Client: Which surface of this phage protein does my nanobody cover?

Consultant: A helical face and a neighbouring loop, which mix charged and hydrophobic side chains. Every structure and outcome here is computed rather than measured.

Client: The target is: MQLTIKNKDLNTLYRVLDKIKITNMRANRGRAKLLAKVVDKINEYAKDETDLIDMYAAKDKDDKFVIDEHKNIKLADPAKLDELNDLLNELADEEIVIKGGEYSKRFIDFLNFLEECEDEFTSSEIILIDNILEQFEESKKGE

My starting binder is: QVQLQESGGGLVQPGGSLRLSCAASGTRLGLSAVGWYRQAPGKERELVASIYVKGDTEYAESVEGRFTISRDNVKNTLYLQMNSLKPEDTAMYYCRDNWRSSWGQGTQVTVSS

A model of the two together, with the target as the first chain:
């Protein structure tokens, strides 16, 4: 079992996983393993964002970011703002894969619970949940 | 599009503590620089604290040593821990994503005996 998620959706996925009320320990153990992998991917995404900004940021003699009068990080070359933003957008849209591996049964236990979950979600959370459940349904056909 | 929602304000006695939260949705908070600002009645909005992508922080002199800004990249949330509160800290507190020039709606902090 595996899930494909865009970097920009990882924080929403964390929020969904964190707020669901689960008393079924089998499903809850599945949530716990999925949460751990989502946290790892968020940290990778955050590091990649930092590395991009670091490549473009002006730095002082102590290798610290130069901050302008508007409390923005100053670019070493202001003409490259659009280039940086394009790269940040590409990174946000990049798809990553979360694999269950040896924990695939636990992921399945959680996903079965999610199909019948009664918690309240925002519209953006429901769209993400629907995408995940569609992937789950497709994995049942191919495996 | 980042959407910002502050919470955690309220009425507190002098010397008390509050923790403000700013939850972000739509995109990840802290791409470049994020901060807390405040506006007291009849006054201009002023910077309270900023945190930058590498974790560096900046504080207004009036709050340094009493307030701590932090963020949680996993929860996509910015925090302001306010200790040793004084009546002059009374204001509407706003979070801001400086890179996108996006503001929250604010949360009221009132320090009164």
């Amino acid at each position: 079992m595996q899930l494909t998620i865009k970097n920009k959706d990882l924080n929403t996925l964390y929020r969904v996983l964190d707020k669901i009320k689960i008393t079924n320990m089998r499903a809850n153990r599945g949530r716990a393993k999925l949460l751990a992998k989502v946290v790892d991917k968020i940290n990778e995404y955050a590091k990649d964002e930092t590395d991009l900004i670091d490549m473009y940021a002006a730095k002082d003699k102590d290798d610290k970011f130069v901050i302008d009068e508007h409390k923005n990080i100053k670019l070493a070359d202001p003409a490259k703002l659009d280039e940086l933003n394009d790269l940040l957008n590409e990174l946000a849209d990049e798809e990553i894969v979360i694999k269950g591996g040896e924990y695939s049964k636990r992921f399945i236990d959680f996903l079965n619970f999610l199909e019948e979950c009664e918690d309240e979600f925002t519209s953006s959370e429901i769209i993400l949940i629907d995408n995940i459940l569609e992937q789950f349904e497709e994995s049942k056909k191919g495996e | 599009q980042v959407q910002l929602q502050e919470s955690g304000g309220g009425l507190v006695q002098p010397g008390g503590s509050l923790r403000l939260s700013c939850a972000a949705s739509g995109t990840r908070l802290g791409l470049s620089a994020v901060g807390w600002y405040r506006q007291a009645p009849g006054k201009e909005r002023e910077l309270v604290a900023s945190i930058y992508v590498k974790g560096d922080t900046e504080y207004a002199e009036s709050v340094e040593g009493r307030f701590t800004i932090s963020r949680d990249n996993v929860k996509n949330t910015l925090y302001l821990q306010m200790n040793s509160l004084k009546p002059e800290d009374t204001a509407m507190y706003y979070c801001r994503d400086n890179w996108r020039s996006s503001w929250g709606q604010g949360t009221q902090v009132t320090v009164s005996s």

Consultant: I number each chain sequentially, without an antibody scheme. The binder's CDR1 and CDR2 meet the helix carrying target Glu49, Ile53 and Asp54, while CDR2 and CDR3 reach the target loop from Phe65 to Ile73. The starting binder is our first running best, and each mutant is built on and compared with the running best.

Client: Predict the outcome of K54D+S101N on complex formation. Binder Lys54 in CDR2 salt-bridges to target Asp54 and lies against Phe65; Ser101 in CDR3 has no stable contact.

Consultant: Complex formation is predicted to be disfavoured. Neither new residue engages the target. Putting an acid near the target's aspartate probably hurts, though the replacements aren't separated.

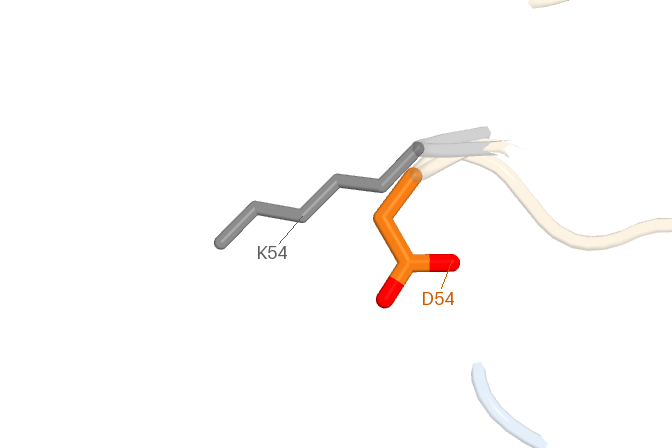
K54D, with the old binder overlaid on the new pose and no target residue near enough to draw; close-ups show old side chains gray, new ones orange and target residues blue. Each close-up shows one of several predicted models, with close polar atoms joined by dashes; the text goes by what most predictions agree on, which may be fewer bonds.

Client: What's the likely effect of S32Q? Ser32 in CDR1 grazes target Ile53 and Ile73.

Consultant: Likely a large loss in binding. No reliable bound arrangement emerges, so contacts can't explain it.

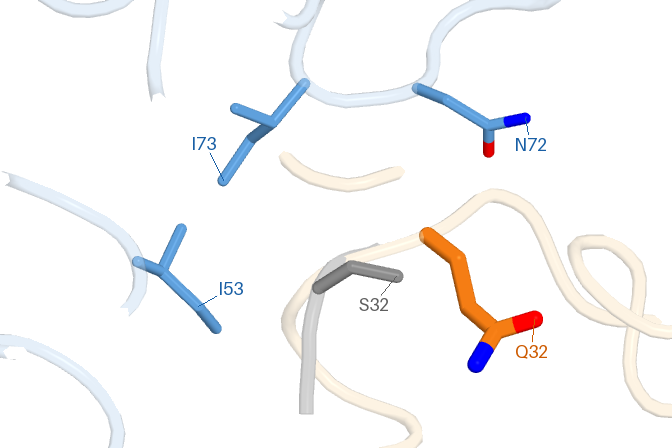
S32Q with target Ile53, Asn72 and Ile73.

Client: What happens to affinity with L31I? Leu31 in CDR1 rests on target Glu49.

Consultant: Predicted affinity rises, and this becomes the running best. Ile31 meets target Ile53 instead, and binder Arg28 gains a hydrogen bond to target Asn11. Branching nearer the backbone may fit this helix better.

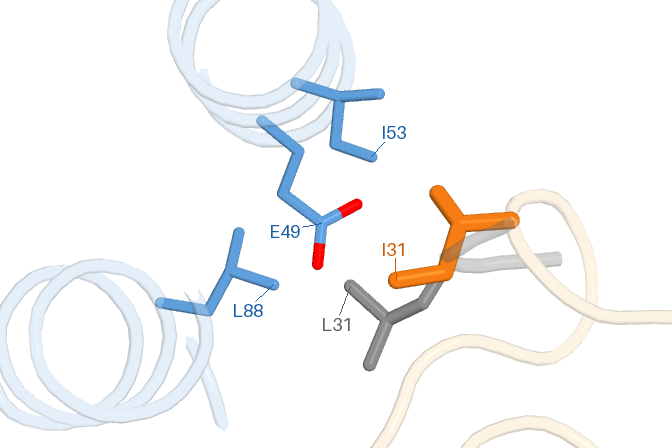
L31I with target Glu49, Ile53 and Leu88.

Client: How does N98H affect complex formation? In the running best, Asn98 in CDR3 only brushes target His70 and Asn72.

Consultant: Binding is predicted to be disfavoured. Histidine hydrogen-bonds to the target's His70 backbone and leans on Lys71, so the contacts don't explain the loss.

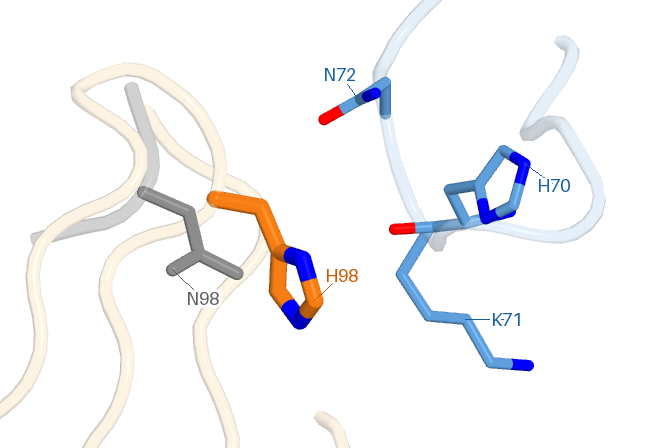
N98H with target His70, Lys71 and Asn72.

Client: What's the likely effect of G55D? Gly55 in CDR2 has no lasting target contact.

Consultant: Likely a gain, and it joins L31I in the running best. The aspartate makes no stable contact either, but binder Leu47 now meets target Lys71, and binder Tyr52 meets Ile67. The effect may be indirect, perhaps through CDR2's shape.

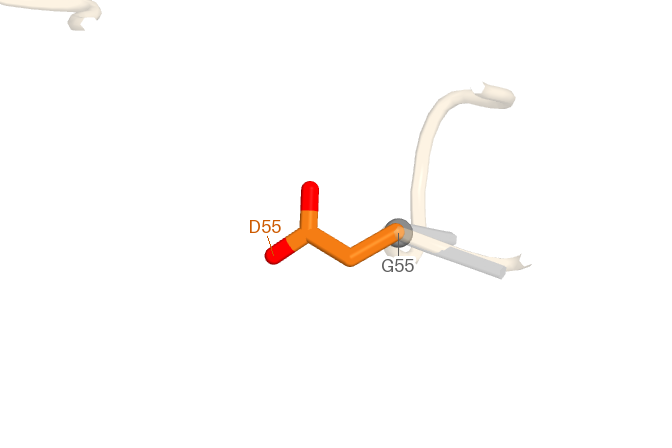
G55D, with the old binder overlaid on the new pose and no target residue near enough to draw.

Client: What happens to affinity with N98H+R100H in CDR3? Asn98 now lies against target Lys71 and hydrogen-bonds to its backbone and to Asn72; Arg100 holds nothing steadily.

Consultant: Modelled affinity falls. His98 bonds to the target's His70 backbone and keeps touching Lys71, but the Asn72 bond goes. His100 stays unengaged.

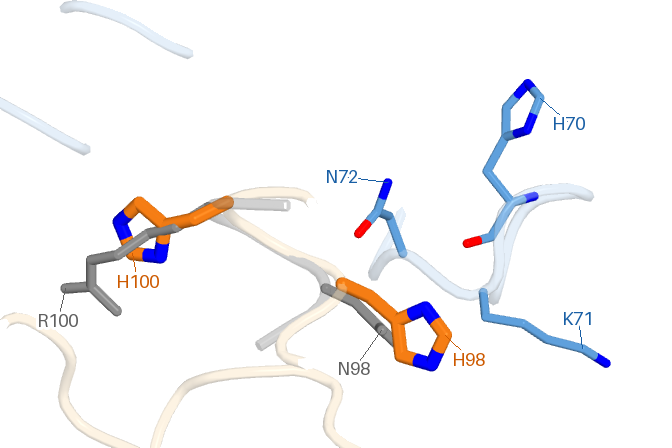
N98H+R100H with target His70, Lys71 and Asn72.

Client: Predict the outcome of N98H alone on this running best, starting from those same Asn98 contacts.

Consultant: Complex formation is predicted to be disfavoured, so histidine here suffices for a loss. It retains the bond to the target's Lys71 backbone but not to Asn72. The ring may fit this loop less well than a compact amide.

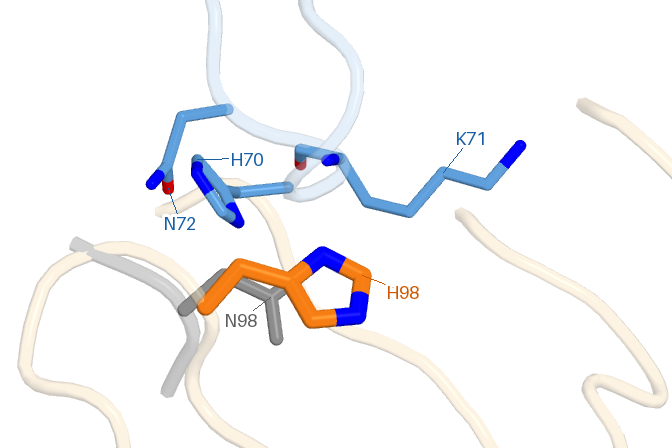
N98H with target His70, Lys71 and Asn72.

Client: What's the likely effect of K54V? Binder Lys54 touches target Thr50 and Phe65 and pairs with target Asp54.

Consultant: Likely a loss in binding. Valine keeps none of those contacts, presumably lacking both the reach and the positive charge.

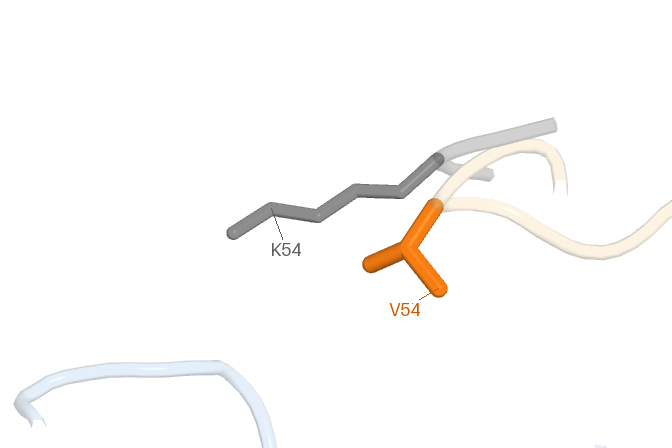
K54V, with the old binder overlaid on the new pose and no target residue near enough to draw.

Client: What happens to affinity with S32Y? Ser32 currently hydrogen-bonds to the target's Ile73 backbone.

Consultant: Predicted affinity holds steady, so the running best stays. Tyrosine hydrogen-bonds to target Glu49 and contacts Ile53, but the binder shifts and its Val53 leaves target Thr50 and Ile53. Gains and losses may cancel.

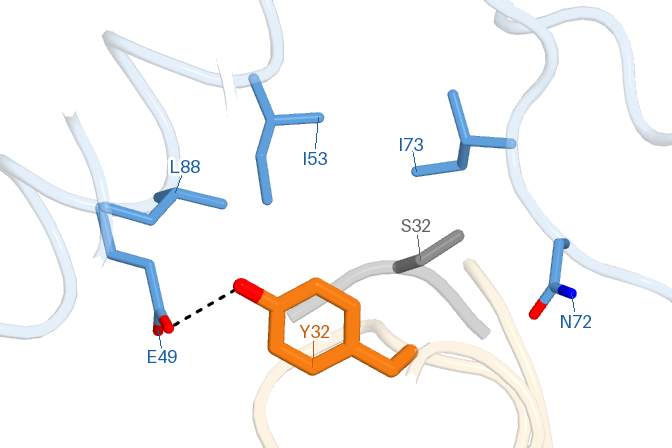
S32Y with target Glu49, Ile53, Ile73 and Leu88.

Client: And the outcome of S32Y+A33P? Ser32 has that same bond, and Ala33 beside it skims target Lys71 and Asn72.

Consultant: Complex formation is predicted to be favoured, and both enter the running best. Tyr32 bonds to target Glu49 and nestles against Ile53 and Leu88, while Pro33 rests on target Asn72. Since tyrosine alone changes little, proline seems to matter, perhaps by stiffening CDR1 to position the ring.

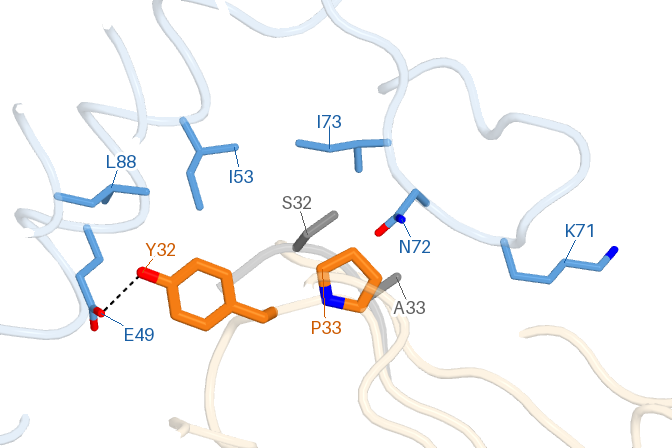
S32Y+A33P with target Glu49, Ile53, Asn72 and Leu88.

Client: What's the likely effect of I31L+W99S? Ile31 contacts target Ala46 and Glu49. Trp99 in CDR3 covers target Ile73 and Leu84, and its backbone bonds to Asn72.

Consultant: Likely a large loss. Leu31 touches target Glu49 and Ile53, binder Tyr32 loses both, and Ser99 scarcely reaches target Asn72. Removing the indole probably uncovers a hydrophobic patch, but either replacement could contribute.

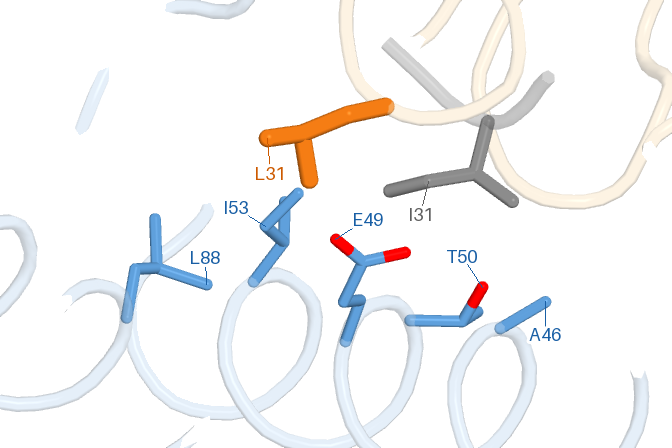
I31L with target Ala46, Glu49, Thr50 and Ile53.

Client: What happens to affinity with Y52F+K54Y? Tyr52 in CDR2 lies against target Ile67 and Lys71; Lys54 engages target Asp54 and Phe65.

Consultant: Computed affinity falls. Phe52 keeps both partners, while Tyr54 touches target Lys64 and bonds to the Phe65 backbone. I suspect the missing salt bridge, although neither replacement is isolated.

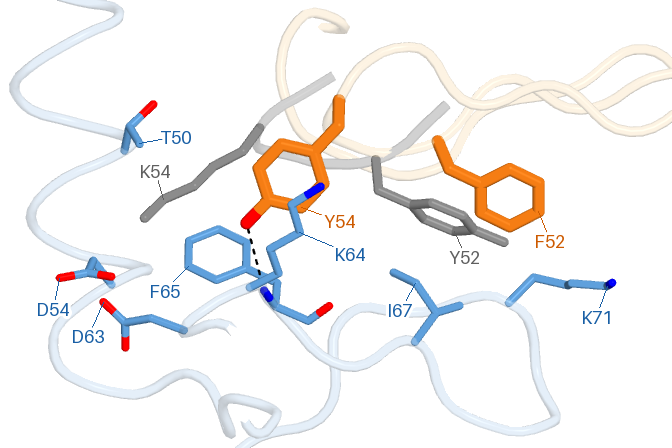
Y52F+K54Y with target Asp54, Lys64, Phe65, Ile67 and Lys71.

Client: Predict the outcome of D56L. Asp56 in CDR2 just grazes target Lys64.

Consultant: It is predicted to leave complex formation unaffected, and isn't kept. Leucine finds no stable partner, suggesting a peripheral position.

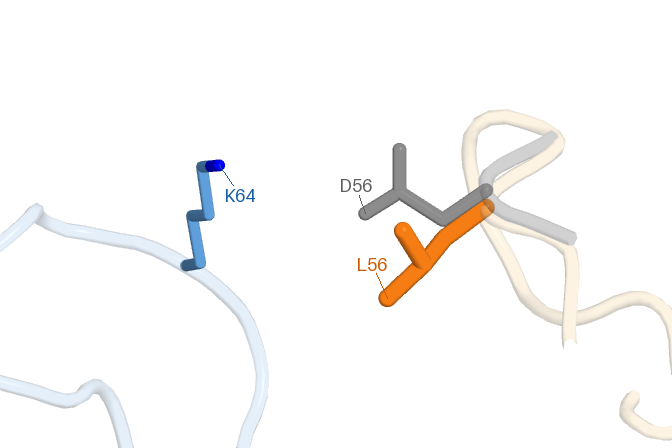
D56L with target Lys64.

Client: What's the likely effect of R28L+V53Y? Arg28 in CDR1 salt-bridges to target Glu49, bonds to Asn11 and lies along Tyr45. Val53 in CDR2 sits among target Ile53, Phe65 and Ile73.

Consultant: Likely a large loss. Leu28 touches target Tyr45 and Ala46 but can't make the polar links. Tyr53 contacts target Thr50 and Phe65, and binder Lys54 loses its salt bridge. Losing two charge pairs plausibly accounts for it.

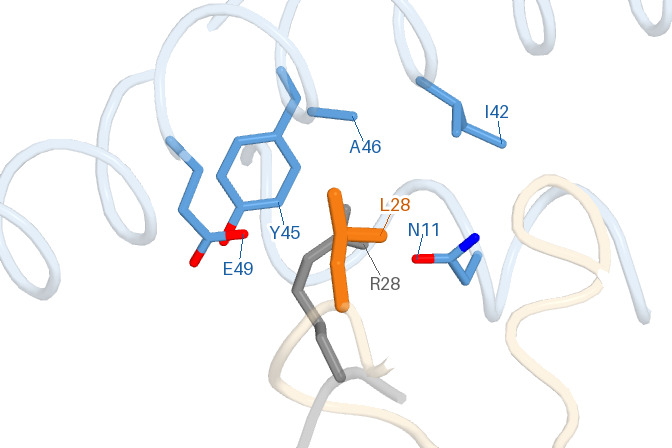
R28L with target Asn11, Tyr45, Ala46 and Glu49.

Client: What happens to affinity with K54R, given lysine's contacts with target Asp54 and Phe65?

Consultant: Predicted affinity holds steady, and lysine stays. Arginine preserves both contacts and adds a bond to the target's Asp63 backbone. Either long, positive side chain appears to serve.

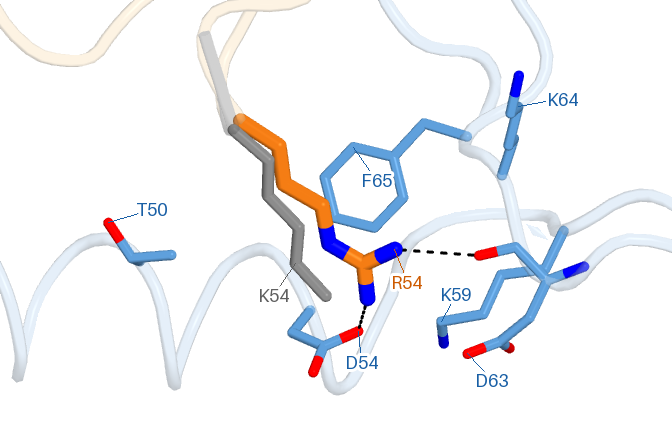
K54R with target Asp54, Asp63 and Phe65.

Client: Predict the outcome of Y32S+N98G. Tyr32 engages target Glu49, Ile53 and Leu88; Asn98 bonds to target Lys71 and Asn72.

Consultant: Complex formation is predicted to be strongly disfavoured. Ser32 has no steady partner, Gly98 merely brushes target Asn72, and binder Trp99 loses its backbone bond there. The grip on both helix and loop seems weakened, with each replacement's share unknown.

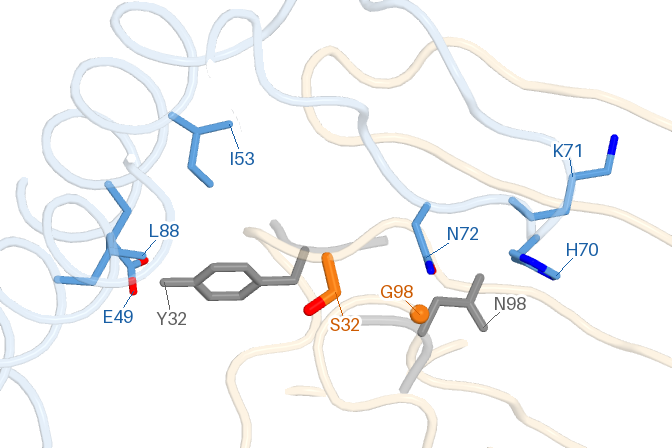
Y32S+N98G with target Glu49, Ile53, Lys71, Asn72 and Leu88.

Client: What's the likely effect of V53A+E58R? Val53 touches target Ile53, Phe65 and Ile73, and Glu58 in CDR2 salt-bridges to target Lys71.

Consultant: Likely no real change, so neither is kept. Ala53 retains only target Phe65, while Arg58 bonds to that residue's backbone and lies against Ile67. The new contacts may offset those lost.

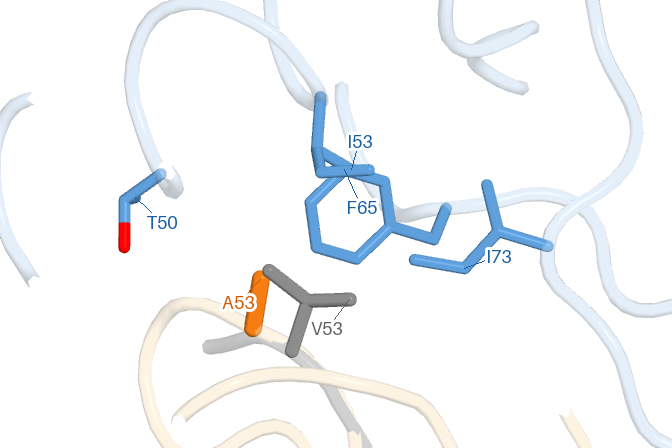
V53A with target Thr50, Ile53, Phe65 and Ile73.

Client: What happens to affinity with V53Y alone, where valine has those same three partners?

Consultant: Modelled affinity falls. Tyrosine touches target Thr50 and Phe65 but neither isoleucine, and binder Lys54 again loses its salt bridge, suggesting the ring is too bulky. The drop is smaller than with R28L+V53Y, which implies that Arg28 contributes too.

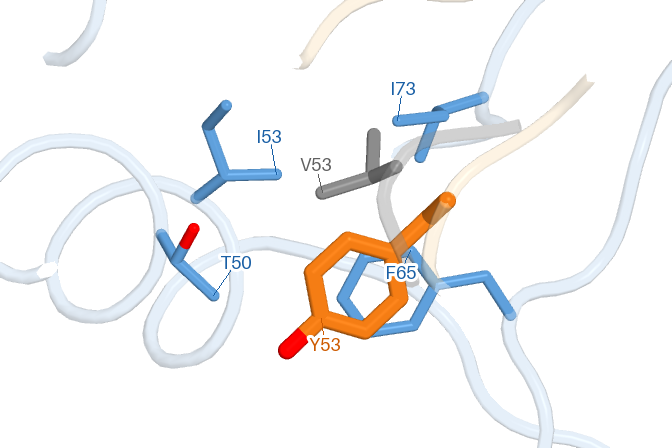
V53Y with target Thr50, Ile53, Phe65 and Ile73.

Client: Which design is best overall?

Consultant: L31I+S32Y+A33P+G55D, predicted to bind far better than the start, with a confidently modelled interface: QVQLQESGGGLVQPGGSLRLSCAASGTRLGIYPVGWYRQAPGKERELVASIYVKDDTEYAESVEGRFTISRDNVKNTLYLQMNSLKPEDTAMYYCRDNWRSSWGQGTQVTVSS

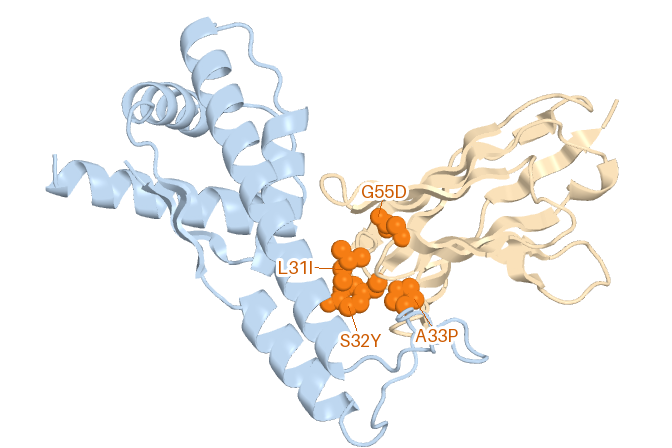
The final complex, with the target pale blue, the binder pale orange and side chains that differ from the start as orange spheres.

Client: So what does this target want from a binder?

Consultant: Along the helix, the predictions favour positive side chains at binder positions 28 and 54, reaching target Glu49 and Asp54. Between them, they favour Ile31, Tyr32 together with Pro33, and a small hydrophobic residue at 53. At the target loop, they favour compact Asn98 bonding to Lys71 and Asn72, and probably Trp99 covering Ile73 and Leu84. Binder Asp55 seems to help indirectly. Framework Asn73 and Val74 also meet target Asn11, though neither is varied here.

The predictions argue against glutamine at binder position 32, tyrosine at 53, histidine at 98 and losing the positive charge at 54. Extra hydrogen bonds alone don't ensure a predicted gain, so judge each replacement by what its neighbours keep as well.